The target is profilin from Gossypium (cotton).

Target sequence: MSWQTYVDEHLMCDIDGTGHHLTAAAIIGHDGSVWAQSSKFPQLKGNETTDIMKDFDQPGHLAPTGLHIEGVKYMVIQGEPGAVIRGKKGPGGITIKKTAQALIFGIYEEPVTPGQCNLVVERLGDYLAEQGL

Starting nanobody, numbered sequentially along the chain: QVQLAESGGGLVQPGGSLRLSCSASGGSEEIIRMGWYRQAPGKQRELVASISRNESGTTNYADSVKGRFTISRDNVEKRVYLEMNNLKPEDTAVYYCNAINEEGFYWGQGTQVTVSS

Modelled complex:
């Protein structure tokens, strides 16, 4: 199964029959290289990827400055240290799940809830981790 | 599909060194990253080291091997090496080459590394 198929069919899918979808999604290497992305996924700047990886290594790194995605600031909220970063921006947000070699991104807006985004992103992340990723 | 061939495993005493090699062949898509995982008896497979195939050559290492293991690549061929120095009994495992391309994630057959006195 290609990385693009994971993005298209497992991240951008209809969320559990609700008729709702994430706004954007991607699978990106720890060095910032894009393995696959949805058509509207923002283009991360080099420092943005580095800061994300630093927060995974040193939880709390992003809290003072926020999480920036192509310059757009998200307020960092309760994540899972070393495993999941979660951000909020108005009626939307972002979930970032780390695996051994990849970062899995999901961006949502209402009517998608934070919990739905977390579920979709983290479910794929856990599956890929079980496959050895 | 990508085929991976590992070599260089064996039996070595604590403090010793080994060099693993892996070559990739087949597949129509460009390789994004290559690397090494290992699996000890009763444990899950874990990433040891990986290296990007782009110009930067960005490397990643597990904390347990930093300063002792070095991953490198051939400039022309789809080949990577793992230099393992100051080997410890806890490094005993089957070592698997891996490759990532646009179409997925691939494993070699594995090569046994045993560190024992």
């Amino acid at each position: 199964m290609s990385w693009q198929t994971y993005v298209d069919e497992h991240l951008m899918c209809d969320i559990d029959g609700t008729g709702h979808h994430l706004t954007a999604a991607a699978i990106i290497g720890h060095d910032g290289s894009v393995w696959a992305q949805s058509s509207k996924f923002p283009q991360l700047k080099g420092n943005e990827t580095t800061d994300i990886m630093k927060d995974f290594d040193q939880p709390g790194h992003l809290a003072p400055t926020g999480l920036h995605i192509e310059g757009v600031k998200y307020m960092v909220i309760q994540g899972e240290p070393g495993a999941v970063i979660r951000g909020k921006k108005g009626p939307g947000g972002i979930t970032i799940k780390k695996t051994a070699q990849a970062l899995i991104f999901g961006i949502y807006e209402e009517p998608v809830t934070p919990g739905q985004c977390n579920l979709v992103v983290e479910r794929l992340g856990d599956y890929l981790a079980e496959q050895g990723l | 599909q990508v085929q991976l061939a590992e070599s260089g495993g064996g039996l070595v005493q604590p403090g010793g060194s080994l060099r693993l090699s892996c070559s990739a062949s087949g597949g129509s898509e460009e390789i994004i990253r290559m690397g090494w995982y290992r699996q000890a008896p009763g444990k899950q497979r874990e990433l040891v080291a990986s290296i990007s195939r782009n110009e930067s050559g960005t490397t990643n290492y597990a904390d347990s091997v930093k300063g002792r293991f070095t991953i490198s690549r051939d400039n022309v061929e789809k080949r990577v090496y793992l230099e393992m120095n100051n080997l410890k009994p806890e490094d005993t495992a089957v070592y698997y080459c891996n490759a990532i391309n646009e179409e997925g994630f691939y494993w070699g057959q594995g090569t046994q590394v045993t560190v024992s006195s």

All structures and changes in binding described here are computed predictions, not measurements.

The first trial is R33T+S52N+G104D. The binder's R33, in CDR1, forms a salt bridge with target D31, while S52 grazes D31 and G104 grazes target M1 and W3. The predicted effect is that binding gets much weaker than in the parent sequence. The variant cannot be placed reliably on profilin, so no single replacement can be blamed.

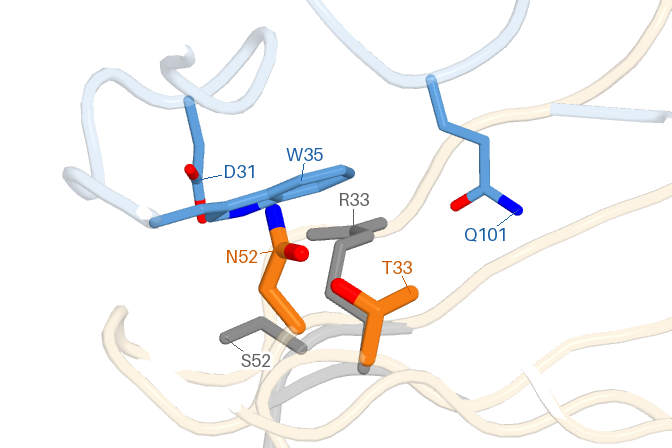
R33T and S52N overlaid on the earlier pose near target D31, W35 and Q101, with old side chains gray, new ones orange and target residues blue. Each close-up shows one of several predicted models, with close polar atoms joined by dashes; the description keeps to bonds found in a majority of the models.

Next comes S50D+I100L. Binder S50, in CDR2, brushes target Q101, and I100, in CDR3, rests against target W3, W35 and Q101. The pair yields a much looser predicted binder. No dependable binding geometry emerges, leaving the cause open.

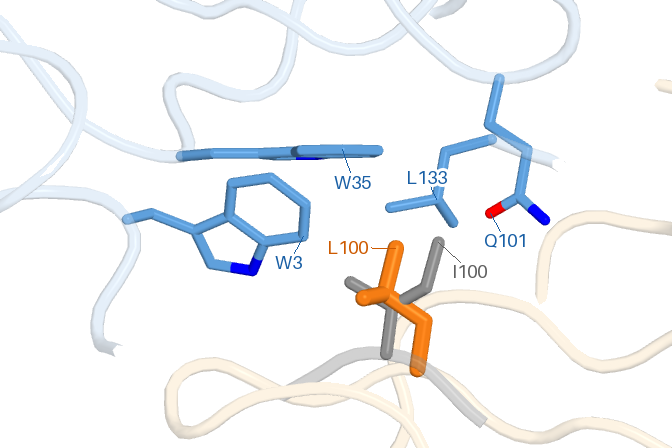
I100L beside target W3, W35, Q101 and L133.

In N54R+I100L, the same CDR3 replacement accompanies a change at binder N54, which skims target D31. From what the model says, this likely diminishes binding. R54 only grazes target S33 and V34, L100 keeps just W35, and binder I32 loses its hold on W35. Leucine branches farther from the backbone than isoleucine and may fit between the tryptophans less well, though R54 could also contribute.

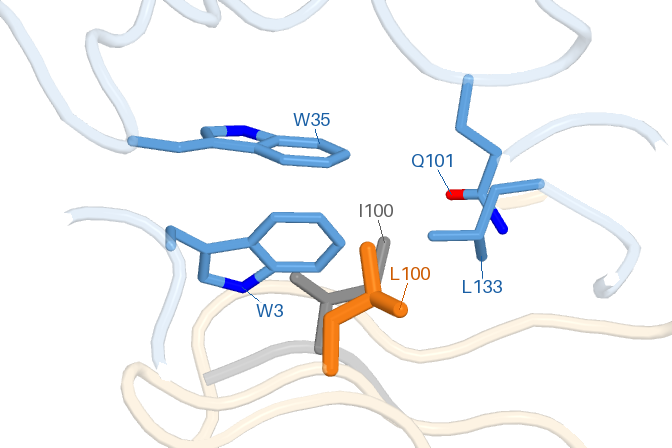
I100L with target W3, W35, Q101 and L133 around it.

E103S+G104V alters CDR3 residues that lie lightly against the target's N-terminus, around M1 and W3. The predicted effect is that binding gets far weaker. The model finds no convincing pose. Glycine permits backbone angles that valine resists, so the loop's shape may be at stake.

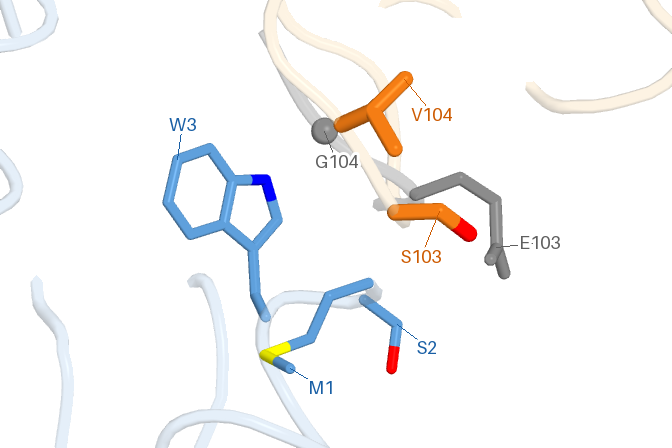
E103S and G104V near target M1, S2 and W3.

S50T+S52R changes CDR2 serines in marginal contact with target Q101 and D31, respectively. It yields a much looser binder in the prediction. The complex is too uncertain to read, but arginine's bulk may outweigh any attraction to D31.

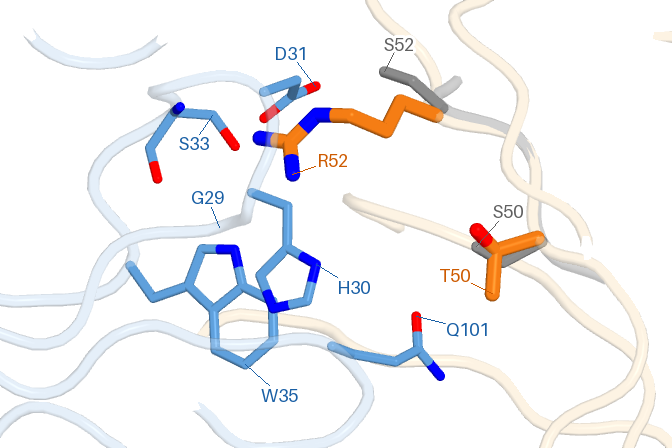
S52R and S50T overlaid on the earlier pose near target H30, D31, W35 and Q101.

T58Y replaces a CDR2 threonine lying against target D31. From what the model says, it likely enhances binding, and the variant becomes the parent sequence. Y58 covers both H30 and D31, its broad ring plausibly suiting this target loop. Binder S56 gains a hydrogen bond to D31, and R33 and S50 gain bonds to target Q101. R33's salt bridge disappears, so it seems dispensable.

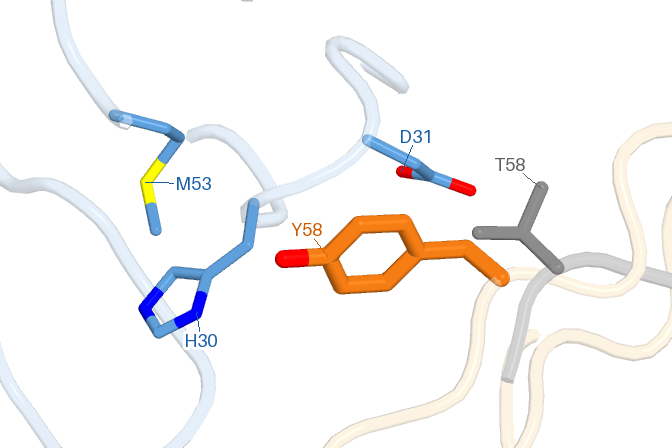
T58Y beside target H30, D31 and M53.

R33K+E103D preserves both charges. Binder R33 now hydrogen-bonds to target Q101, and E103 grazes M1 and S2. The expected effect is that binding gets weaker. K33 and D103 keep the same partners, so the contacts do not explain the loss.

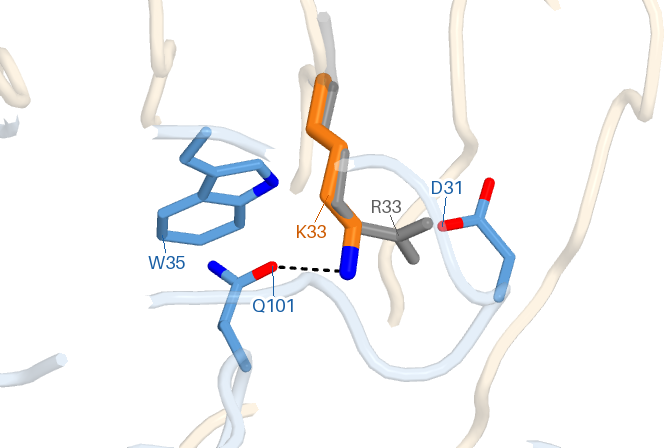
R33K near target D31, W35 and Q101.

N101L changes a CDR3 residue whose backbone hydrogen-bonds to target W3. It yields a predicted binder equivalent to the parent sequence and is not kept. The bond survives, as expected for one made by the main chain, and binder I100 gains contact with target L133.

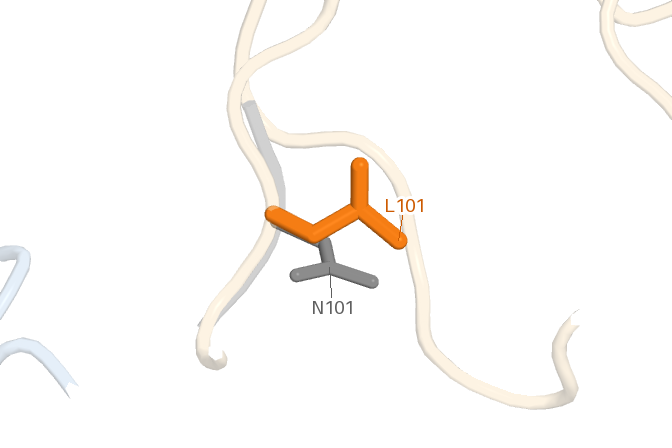
N101L, with no target residue close enough to be drawn.

N101D+E102R revisits that position along with binder E102, which skims target S2 and W3. From what the model says, the pair likely enhances binding, and both replacements enter the parent sequence. D101 retains the bond to W3. R102 makes a backbone-to-backbone bond with W3 and also bonds to the backbone of target V34 and W35. Arginine's long reach and hydrogen-bond donors suit backbone carbonyls, although its effect is not separated from D101's.

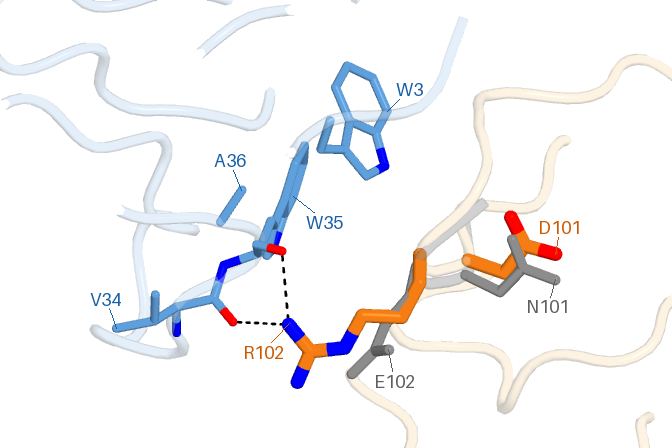
E102R and N101D near target W3, V34, W35 and A36.

In R33N+S50R, both binder positions face target Q101, which R33 hydrogen-bonds and S50 lightly touches. The predicted effect is that binding gets weaker. N33 keeps the bond and R50 presses against Q101, but binder L47 loses Q101 and R102 loses target V34. The larger residue at 50 may displace its neighbors.

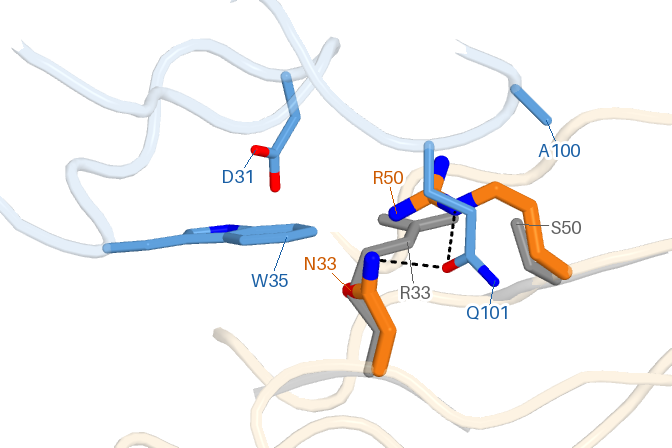
R33N and S50R near target D31, W35, A100 and Q101.

The next trial is I32L+R33V+F105P. Binder I32 lies against target W35, R33 bonds to Q101, and F105, in CDR3, covers W3, G132 and L133. Together the replacements yield a tighter predicted binder, which becomes the parent sequence. L32 keeps W35, V33 only grazes W35 and Q101, and P105 retains W3 and L133. Binder S52 and N54 settle against target D31 and N60 bonds to H30, while R102 gives up its bond to W35. Smaller side chains may let the surfaces sit closer, and proline may stiffen CDR3, but the credit cannot be divided.

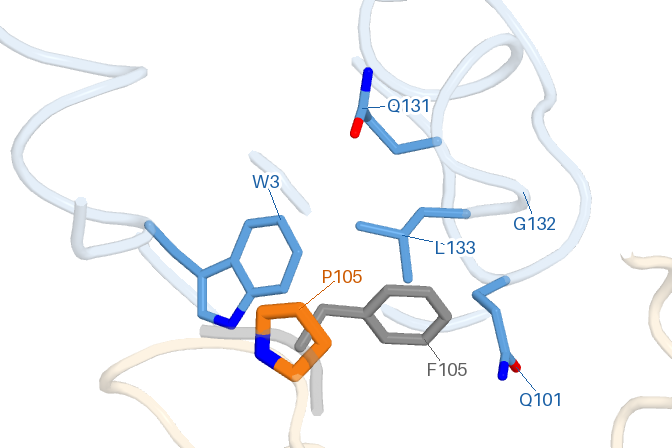
F105P near target W3, Q101, G132 and L133.

S52P+N98Y+D101R changes binder residues that hydrogen-bond to target D31, Q101 and W3, respectively. From what the model says, it likely diminishes binding greatly. Y98 and R101 keep their bonds, but P52 touches D31 without bonding, and binder L47 loses target A100 and Q101. New contacts from binder N54 to D31 and Y58 to M53 do not compensate. Proline's lack of a donor and tyrosine's bulk are both plausible costs.

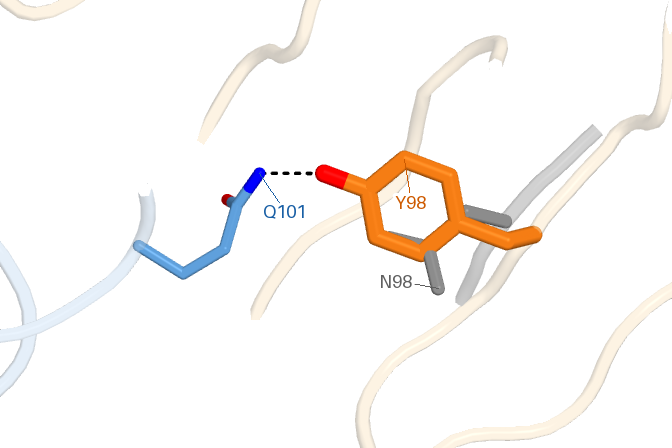
N98Y beside target Q101.

In S50Y+S52R+E103Y, binder S52 starts out bonded to target D31, while S50 grazes Q101 and E103 the N-terminus. The computed effect is that binding gets far weaker. There is no trustworthy pose to inspect, though crowding around CDR2 is a reasonable guess.

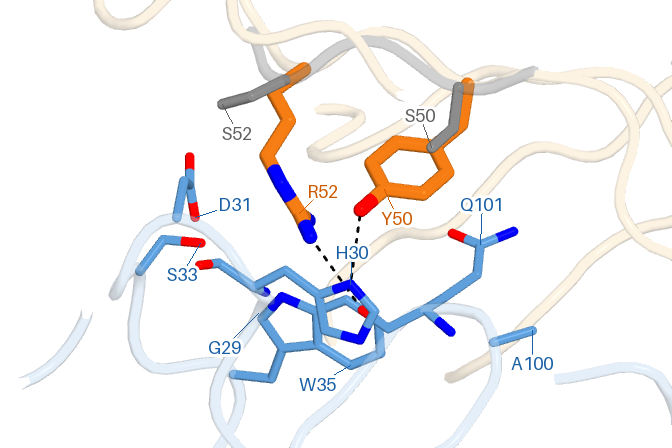
S52R and S50Y near target H30, D31, W35, A100 and Q101.

N54F+I100Q+E103Q replaces binder N54, now bonded to target D31, together with I100, against W3, W35 and Q101, and the lightly engaged E103. It yields a looser predicted binder. F54 has no stable contact, and Q103 remains peripheral. Q100 bonds to target Q101 but loses W3, while binder L47 loses Q101 and R102 gains W35. Polar and nonpolar chemistry may each have landed where the other fits better.

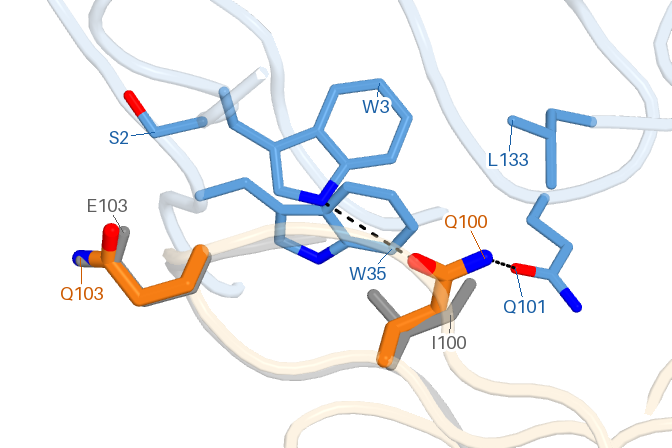
I100Q and E103Q near target S2, W3, W35, Q101 and L133.

P105G removes the binder ring that rests on target W3 and L133. From what the model says, it likely diminishes binding. G105 only brushes W3, binder L47 loses target Q101, and N60 loses its bond to H30. This single replacement shows that the position matters, probably through nonpolar contact, loop rigidity or both.

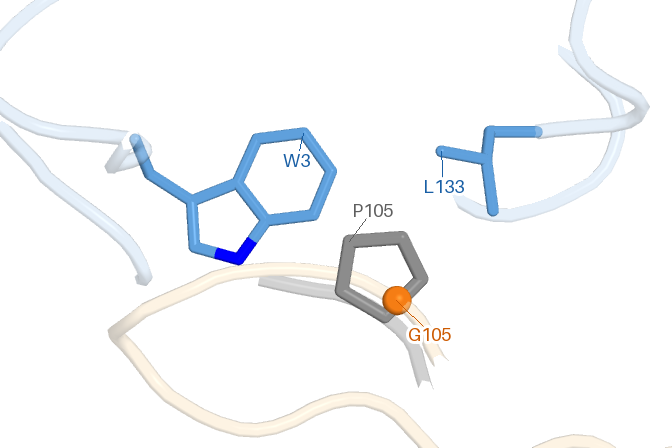
P105G beside target W3 and L133.

In S50M+N54S+G104S, binder N54 bonds to and lies against target D31, while S50 and G104 skim Q101 and W3. The expected effect is that binding gets weaker. M50 and S104 stay marginal, S54 keeps the bond without the snug contact, and binder N60 loses target H30. A looser grip on the H30–D31 loop may be responsible.

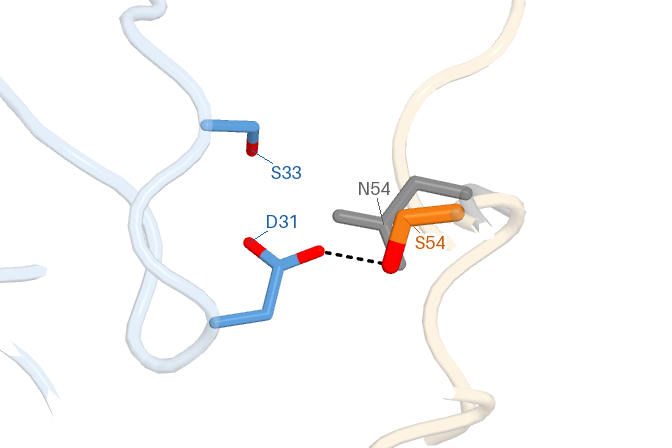
N54S beside target D31 and S33.

N98R+P105S changes binder N98, bonded to target Q101, and P105, against W3 and L133. The pair yields a looser predicted binder. R98 leaves Q101 for the backbone of target Q131 and G132 and the side of L133, while S105 makes only glancing contact. Binder L47 loses A100 and Q101, despite gains at S50, N54 and I100. As with glycine, serine probably cannot supply what proline does.

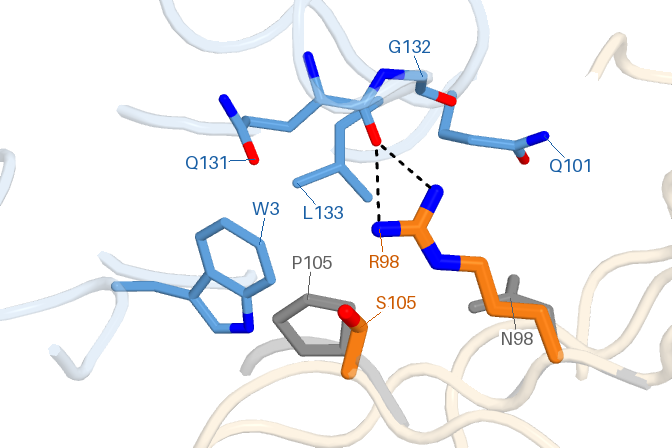
N98R and P105S near target W3, Q101, Q131, G132 and L133.

The best design is therefore the parent sequence carrying I32L+R33V+T58Y+N101D+E102R+F105P. It is predicted to bind far better than the starting nanobody, with a confidently modelled interface.

Final sequence: QVQLAESGGGLVQPGGSLRLSCSASGGSEEILVMGWYRQAPGKQRELVASISRNESGYTNYADSVKGRFTISRDNVEKRVYLEMNNLKPEDTAVYYCNAIDREGPYWGQGTQVTVSS

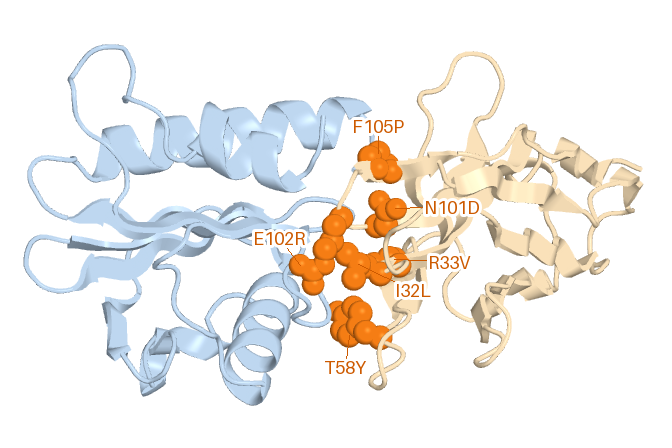
The whole final complex, with the target pale blue, the binder pale orange and side chains that differ from the start as orange spheres.

The predictions favor nonpolar cover for the target's W3, W35 and L133, supplied by binder L32, I100 and P105, with framework W107. At the target's H30–D31 loop they favor an aromatic residue at binder 58 and compact hydrogen-bonding residues at 52, 54 and 60. Target Q101 is held by bonds from binder Y37 and N98 and by contact with L47, which is lost in several variants predicted to bind more weakly. Binder 101 bonds through its backbone and tolerates different side chains, arginine at 102 reaches the backbone of target V34, and position 33 needs no positive charge.

The predictions discourage glycine or serine at binder 105, leucine or glutamine at 100, and replacing S50, S52 or G104, especially with something bulky. Most of these warnings come from combined replacements, so they are less certain than the single-replacement evidence for Y58 and P105.